# A nanobody against Holliday junction resolvase

The nanobody covers a mixed surface of Holliday junction resolvase: a helical stretch, the side chains of several strands and the loops nearby. Charged residues lie among aromatic and other nonpolar ones, and the binder reaches them mostly through CDR3.

Target sequence: MAMRGYYGEKRRINEMRKAGWIGFRLTGTVGDLSYGADVVFLRRNPFNGEIEVRIEQIKFTSKDVYYFDKRARSEWKRLRKLSEKLKIPCYFVVYFKNKGKVVLKVNGEPPKSVRL

Starting nanobody: QVQLVESGGGLVQAGGSLRLSCAASGRTISFFAMGWFRQAQGKEREFVATIEGSGGKAYYTNSVKGRFTISRDDATNTVYLQMNSLKPEDTAIYYCAADDPGGDSATPYEKAYSYWGQGTQVTVSS

The predicted pose of the binder on its target:
């Protein structure tokens, strides 16, 4: 659902703000369409003062398992390429409705599926 | 749900050492940022140390740098705080905390940590 994507990204941005991150939604932009990126997070590292960047693709499922279908695998590969090119850590964040989430650092090949 | 239980506190002479343990259950914490906070009587709880999940970088408040070491053992789902060269001002209740929403994002901010232990008392006598 379109509302699900928006609420998921807003939820993630609010959570990350507690750790000092400022999130910018990329959904519907060239960044989303070209690179599989939903949110760019920036912060000044609170320990050393350096600027940090991380990029996330955010998924929601009502099931107990999230399967990486053709679309998700394509998003993973595009985000991996971006991460390698820019040396910026990139992640898939999968929310399991009313249960929790899994945060996956993007490197190598995507898993077939993930669960809590 | 993650449950955190601290242990290893006690009474120690100034200059001495203690090792605190934080055993986690409910979920594997390998991807969580983990932290130690402390609260002295009559004061606000303050950040002591944090360790990232991925990459394992550790960060410390200035007053404990060089004396305290945070570490993690993912095989036993446990986080440690090795405290050396203890001083009377280190006297406090020490709390273990876990940052589920951020995953591997280390932070000194209490509100980012979703799970908290009950605390273990450390008392350093002069």
């Amino acid at each position: 659902m379109a509302m699900r994507g928006y609420y998921g990204e807003k939820r993630r941005i609010n959570e990350m703000r507690k750790a000092g991150w400022i999130g910018f939604r990329l959904t519907g932009t060239v960044g989303d369409l070209s690179y599989g990126a939903d949110v760019v997070f920036l912060r000044r590292n609170p320990f050393n003062g350096e600027i940090e960047v991380r990029i996330e693709q955010i998924k929601f499922t009502s099931k107990d398992v999230y399967y990486f279908d053709k679309r998700a695998r394509s998003e993973w590969k595009r985000l991996r390429k971006l991460s390698e090119k820019l040396k910026i850590p990139c992640y898939f964040v999968v929310y399991f409705k009313n249960k929790g989430k899994v945060v996956l650092k993007v490197n190598g090949e995507p898993p077939k599926s993930v669960r809590l | 749900q993650v449950q955190l239980v601290e242990s290893g506190g006690g009474l120690v002479q100034a200059g001495g050492s203690l090792r605190l343990s934080c055993a986690a259950s409910g979920r594997t914490i390998s991807f969580f940022a983990m932290g130690w906070f402390r609260q002295a009587q009559g004061k606000e709880r303050e950040f002591v140390a944090t360790i990232e999940g991925s990459g394992g970088k550790a960060y410390y408040t200035n007053s404990v740098k060089g004396r305290f070491t945070i570490s993690r053992d993912d095989a036993t789902n446990t986080v440690y705080l090795q405290m050396n060269s203890l001083k009377p001002e280190d006297t406090a209740i020490y709390y273990c905390a876990a940052d589920d929403p951020g995953g591997d994002s280390a932070t000194p901010y209490e509100k980012a940590y979703s799970y908290w232990g009950q605390g273990t008392q450390v008392t350093v006598s002069s």

Numbering is sequential along each chain and follows no antibody scheme. Each mutant is built on the incumbent, the best design so far, and compared with it. All structures and binding effects here are computed and would need confirming by experiment.

## CDR3 at the target's P46 loop and K18

P108E makes predicted binding much weaker. The binder's proline rests against target P46 and F47, and with glutamate in its place the model finds no pose it can trust. A charge probably suits this nonpolar patch badly, and losing the proline may also loosen CDR3. The starting design remains the incumbent.

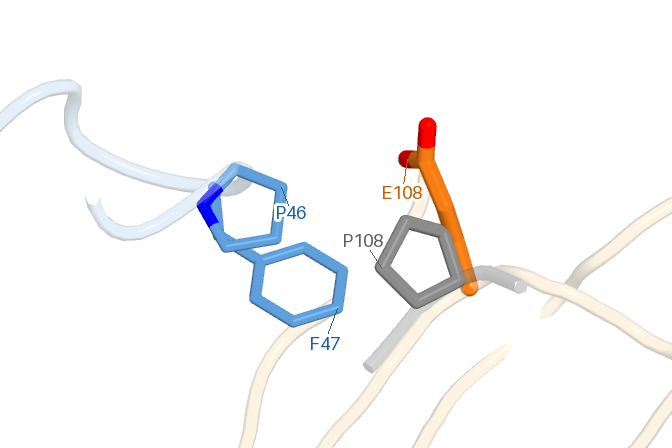
P108E beside target P46 and F47, with the old side chain in gray, the new one in orange and target residues in blue. The close-ups each come from a single predicted structure, whose polar contacts are dashed; the description keeps to bonds found in a majority of the models.

K111N is a poorer predicted binder and is set aside. The binder's lysine lies against target K18, whereas asparagine hardly reaches it. Since both lysines are positive, the useful contact presumably comes from their long hydrocarbon stems.

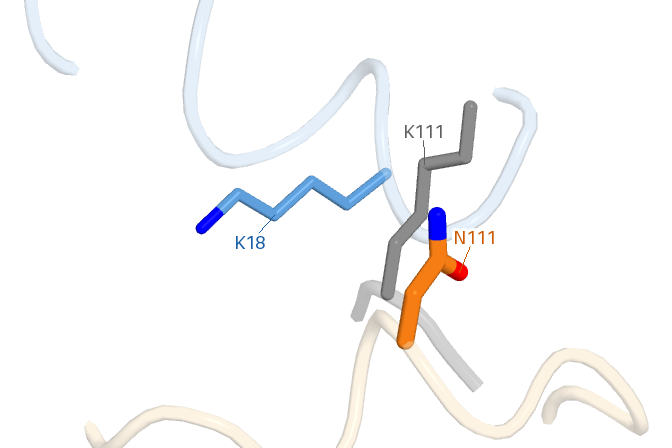
K111N next to target K18.

## The middle of CDR3 and the CDR2 flank

With F31D + S105I + A106L, predicted binding is much stronger, and this mutant becomes the incumbent. Binder S105 hydrogen bonds to target W21, while isoleucine packs against target M16, W21 and R54. Binder position 106 keeps its backbone hydrogen bond to target R43, and position 31 has no lasting contact as either residue. Binder R27 loses its bond to the target K101 backbone, and binder P101 leaves target E15. The new nonpolar packing is a plausible source of the gain, but no mutation can be credited individually.

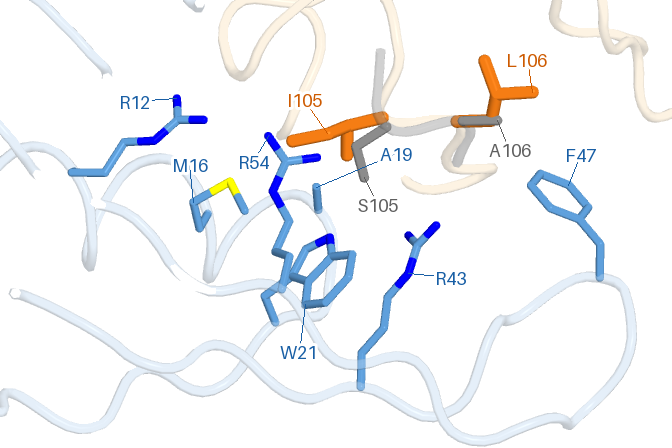
S105I + A106L among target residues including M16, W21, R43 and R54.

K57R, in CDR2, is less likely to bind, by the model, so lysine stays. The lysine has no persistent target contact, and arginine only grazes target E52. Meanwhile, the backbone hydrogen bonds from binder D100 to target K101 and from binder P101 to target R12 disappear. Those losses may matter, though the local contacts do not show why they occur.

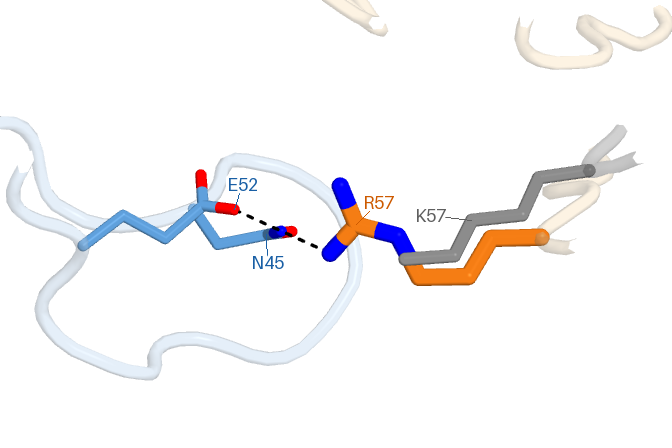
K57R near target N45 and E52.

The modelled interface improves with P101L, which is carried forward. Leucine keeps the proline's backbone hydrogen bond to target R12 and restores packing against target E15, although binder Y109 loses contact with target G20. A flexible aliphatic side chain seems to reach along the helix without disturbing the backbone bond.

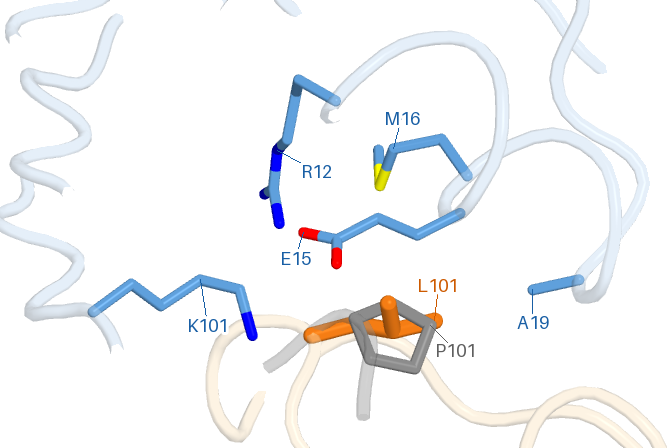
P101L beside target R12, E15, M16, A19 and K101.

K57R, now on the incumbent carrying L101, leaves predicted binding about the same and is not adopted. This time arginine forms a salt bridge with target E52, where lysine has no stable partner. An exposed ion pair may barely repay the cost of shedding water and fixing a long side chain. In neither background does arginine offer an advantage.

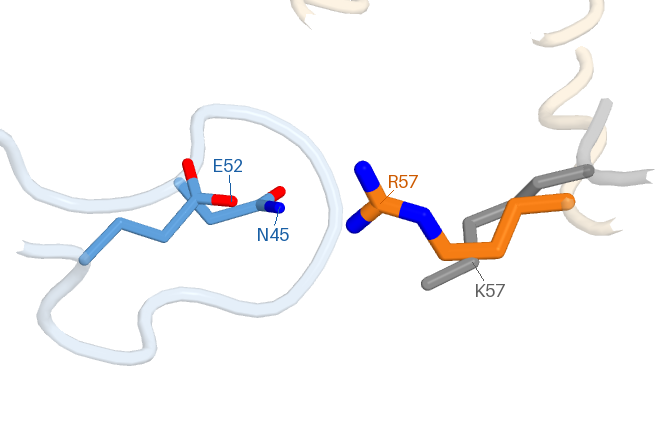
K57R with target N45 and E52.

L101F gives weaker predicted binding, and leucine is retained. Phenylalanine lies across target E15, M16 and A19, but the backbone hydrogen bond to target R12 is gone. The rigid ring may shift the backbone as it settles on the helix, sacrificing a bond that both proline and leucine can make.

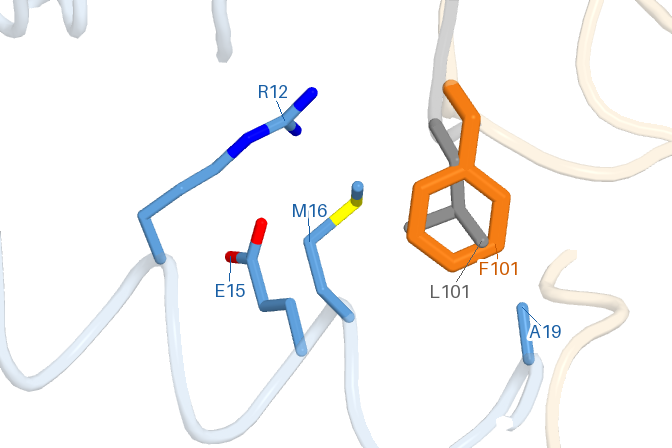
L101F against target R12, E15, M16 and A19.

## Around target R54, Y91 and K101

The modelled interface deteriorates with D104V, which is dropped. The binder's aspartate forms a salt bridge with target R54 and both hydrogen bonds to and packs against target Y91. Valine preserves only the packing, and a regained contact between binder Y109 and target G20 does not compensate. The site appears to need a carboxylate that can satisfy the arginine and the tyrosine hydroxyl together.

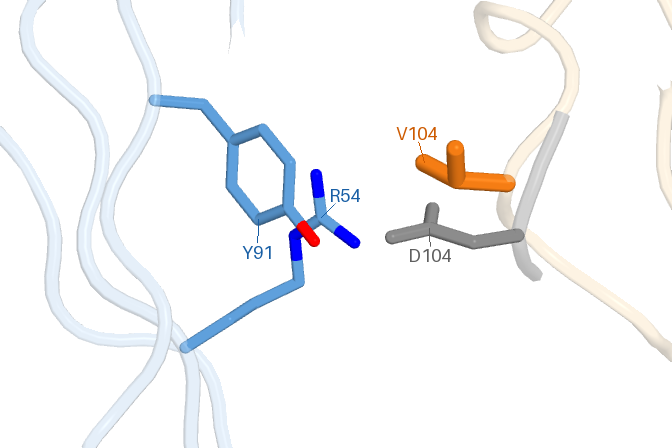
D104V facing target R54 and Y91.

D100W is neither a better nor a poorer predicted binder, so the incumbent stands. Tryptophan gives up the aspartate's salt bridge with target K101 but keeps the backbone hydrogen bond. It also packs against target G100 and K101 and hydrogen bonds to the latter's backbone. The two sets of interactions seem to be worth about the same.

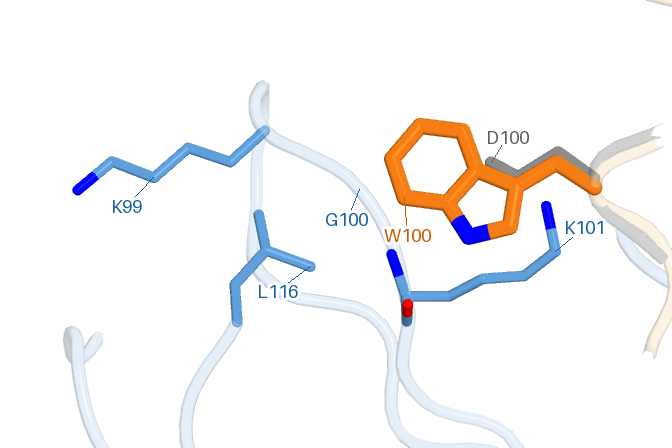
D100W near target K99, G100, K101 and L116.

D99S is more likely to bind, by the model, and takes over as incumbent. Neither aspartate nor serine holds a contact with the target. Elsewhere, binder R27 recovers its hydrogen bond to the target K101 backbone, while binder D100 loses its backbone bond to that residue. The effect may be indirect, through loop shape or charge, but the contacts do not settle it.

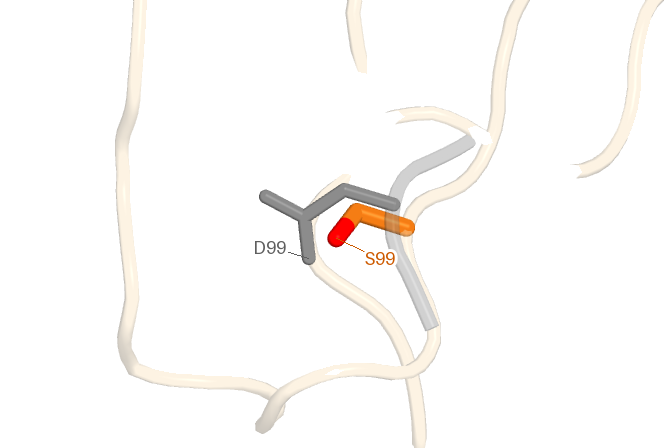
D99S, with no target residue close enough to be drawn.

## Target F47 and the adjoining strands

Predicted binding hardly changes with Y59E, and tyrosine stays. Both side chains at this CDR2 position pack against target F47. The contact apparently does not require a ring, perhaps because glutamate can offer its stem while leaving its charge in water.

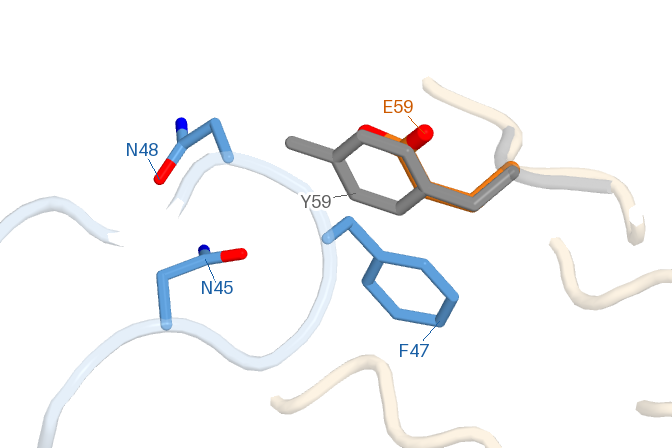
Y59E beside target N45, F47 and N48.

I105G + L106A + T107N is a far poorer predicted binder and is discarded. Glycine gives up the isoleucine's packing against target M16, W21 and R54 and only brushes target R43. Alanine keeps the backbone bond to R43 and touches target F47, while asparagine, like threonine, rests on target A19. Binder G102 gains a backbone bond to target R54, but binder D104 loses its salt bridge to R54 and its packing against target Y91. Emptying position 105 could unsettle this whole stretch, although the mutations are not tested separately.

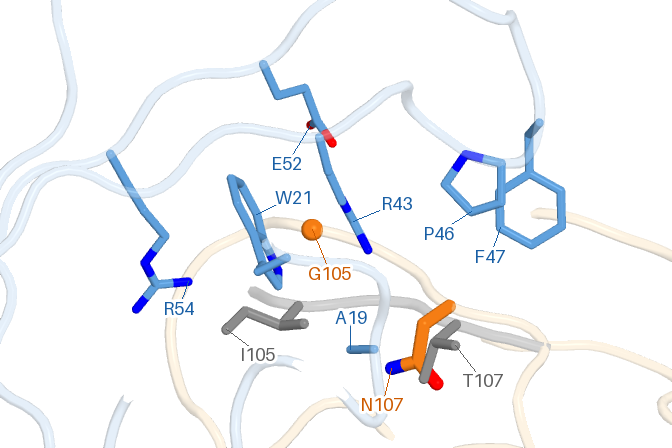
I105G + T107N among target residues including A19, W21, R43 and R54.

For Y59F, the modelled interface is essentially as good as before, and the incumbent is kept. Phenylalanine packs against target F47 just as tyrosine does, so the hydroxyl seems dispensable. Together with the glutamate result, this suggests a tolerant position.

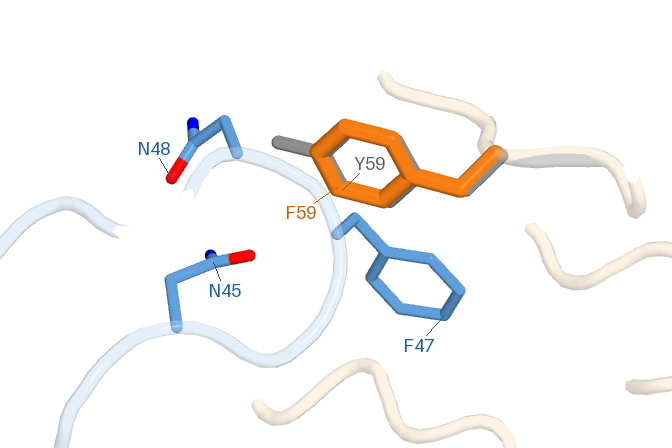
Y59F beside target N45, F47 and N48.

L106Y makes predicted binding weaker and is not taken forward. Tyrosine retains the backbone bond to target R43, adds hydrogen bonds to target N45 and E52, and packs against target F47. Binder D100 also regains its backbone bond to target K101. However, binder I105 comes away from target W21, so accommodating the ring may cost packing that is worth more than the added contacts.

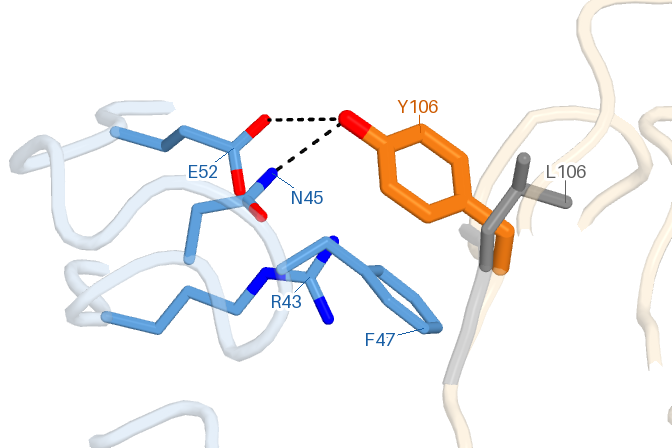
L106Y with target R43, N45, F47 and E52.

## CDR3 across target W21, R54 and V103

The modelled interface deteriorates sharply with D104L + I105Q + Y109S, leaving the incumbent in place. Leucine loses the aspartate's salt bridge and hydrogen bond and merely skims target R54, Y91 and K105. Glutamine still packs against target M16 and W21, and hydrogen bonds to W21, but leaves R54. Serine trades the tyrosine's packing on target A19 and P46 for a bond to the target K18 backbone, and binder L106 gains contact with target F47. Losing the carboxylate probably contributes, as D104V suggests, but each mutation's share is unknown.

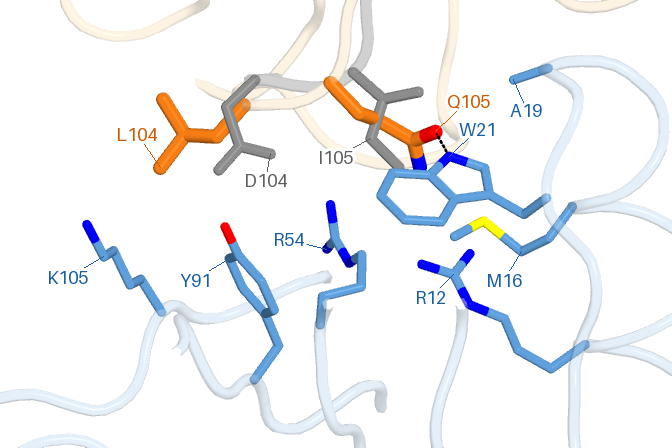
D104L + I105Q among target residues including M16, W21, R54 and Y91.

G102N is less likely to bind, by the model, and glycine stays. The glycine scarcely meets target V103, whereas asparagine packs against V103 and target R54. Binder D100 regains its backbone bond to target K101, but binder R27 loses its own bond there, and binder D104 no longer packs against target Y91. A side chain here may crowd the loop or restrict a turn that glycine makes easily.

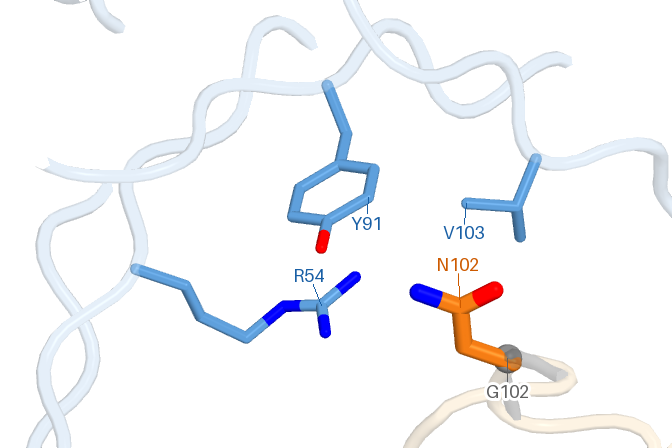
G102N near target R54, Y91 and V103.

## What the predictions favor on this surface

The best design overall carries F31D + D99S + P101L + S105I + A106L. It is a far better predicted binder than the starting nanobody, and its interface is modelled with confidence.

Final nanobody: QVQLVESGGGLVQAGGSLRLSCAASGRTISDFAMGWFRQAQGKEREFVATIEGSGGKAYYTNSVKGRFTISRDDATNTVYLQMNSLKPEDTAIYYCAASDLGGDILTPYEKAYSYWGQGTQVTVSS

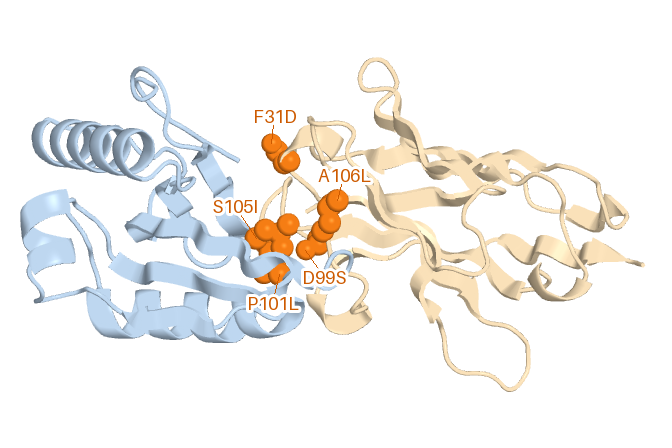
The final complex, with the target in pale blue, the binder in pale orange and side chains that differ from the start as orange spheres.

The predictions favor a CDR3 that surrounds a well-placed charge with nonpolar packing. Binder D104 supplies the carboxylate for target R54 and Y91. Beside it, isoleucine at 105 covers target M16, W21 and R54, and leucine at 106 bonds through its backbone to target R43, though their support comes partly from combined mutations. Binder position 101 does best with leucine, which packs on target E15 and M16 while keeping the backbone bond to R12.

The model also prefers proline at binder position 108 against target P46 and F47, lysine's long side chain at 111 against target K18, glycine at 102, and serine over aspartate at 99. Binder Y109 bridges target A19 and P46, but is never varied alone. Binder positions 59 and 100 accept quite different side chains, and arginine at 57 brings no benefit.

The changes to avoid, by these predictions, are glutamate at binder position 108, a nonpolar replacement for D104, shortening K111, asparagine at 102, and aromatic rings at 101 or 106. On this surface, added contacts tend not to pay when they displace the backbone bond to target R12 or the packing around target W21 and Y91.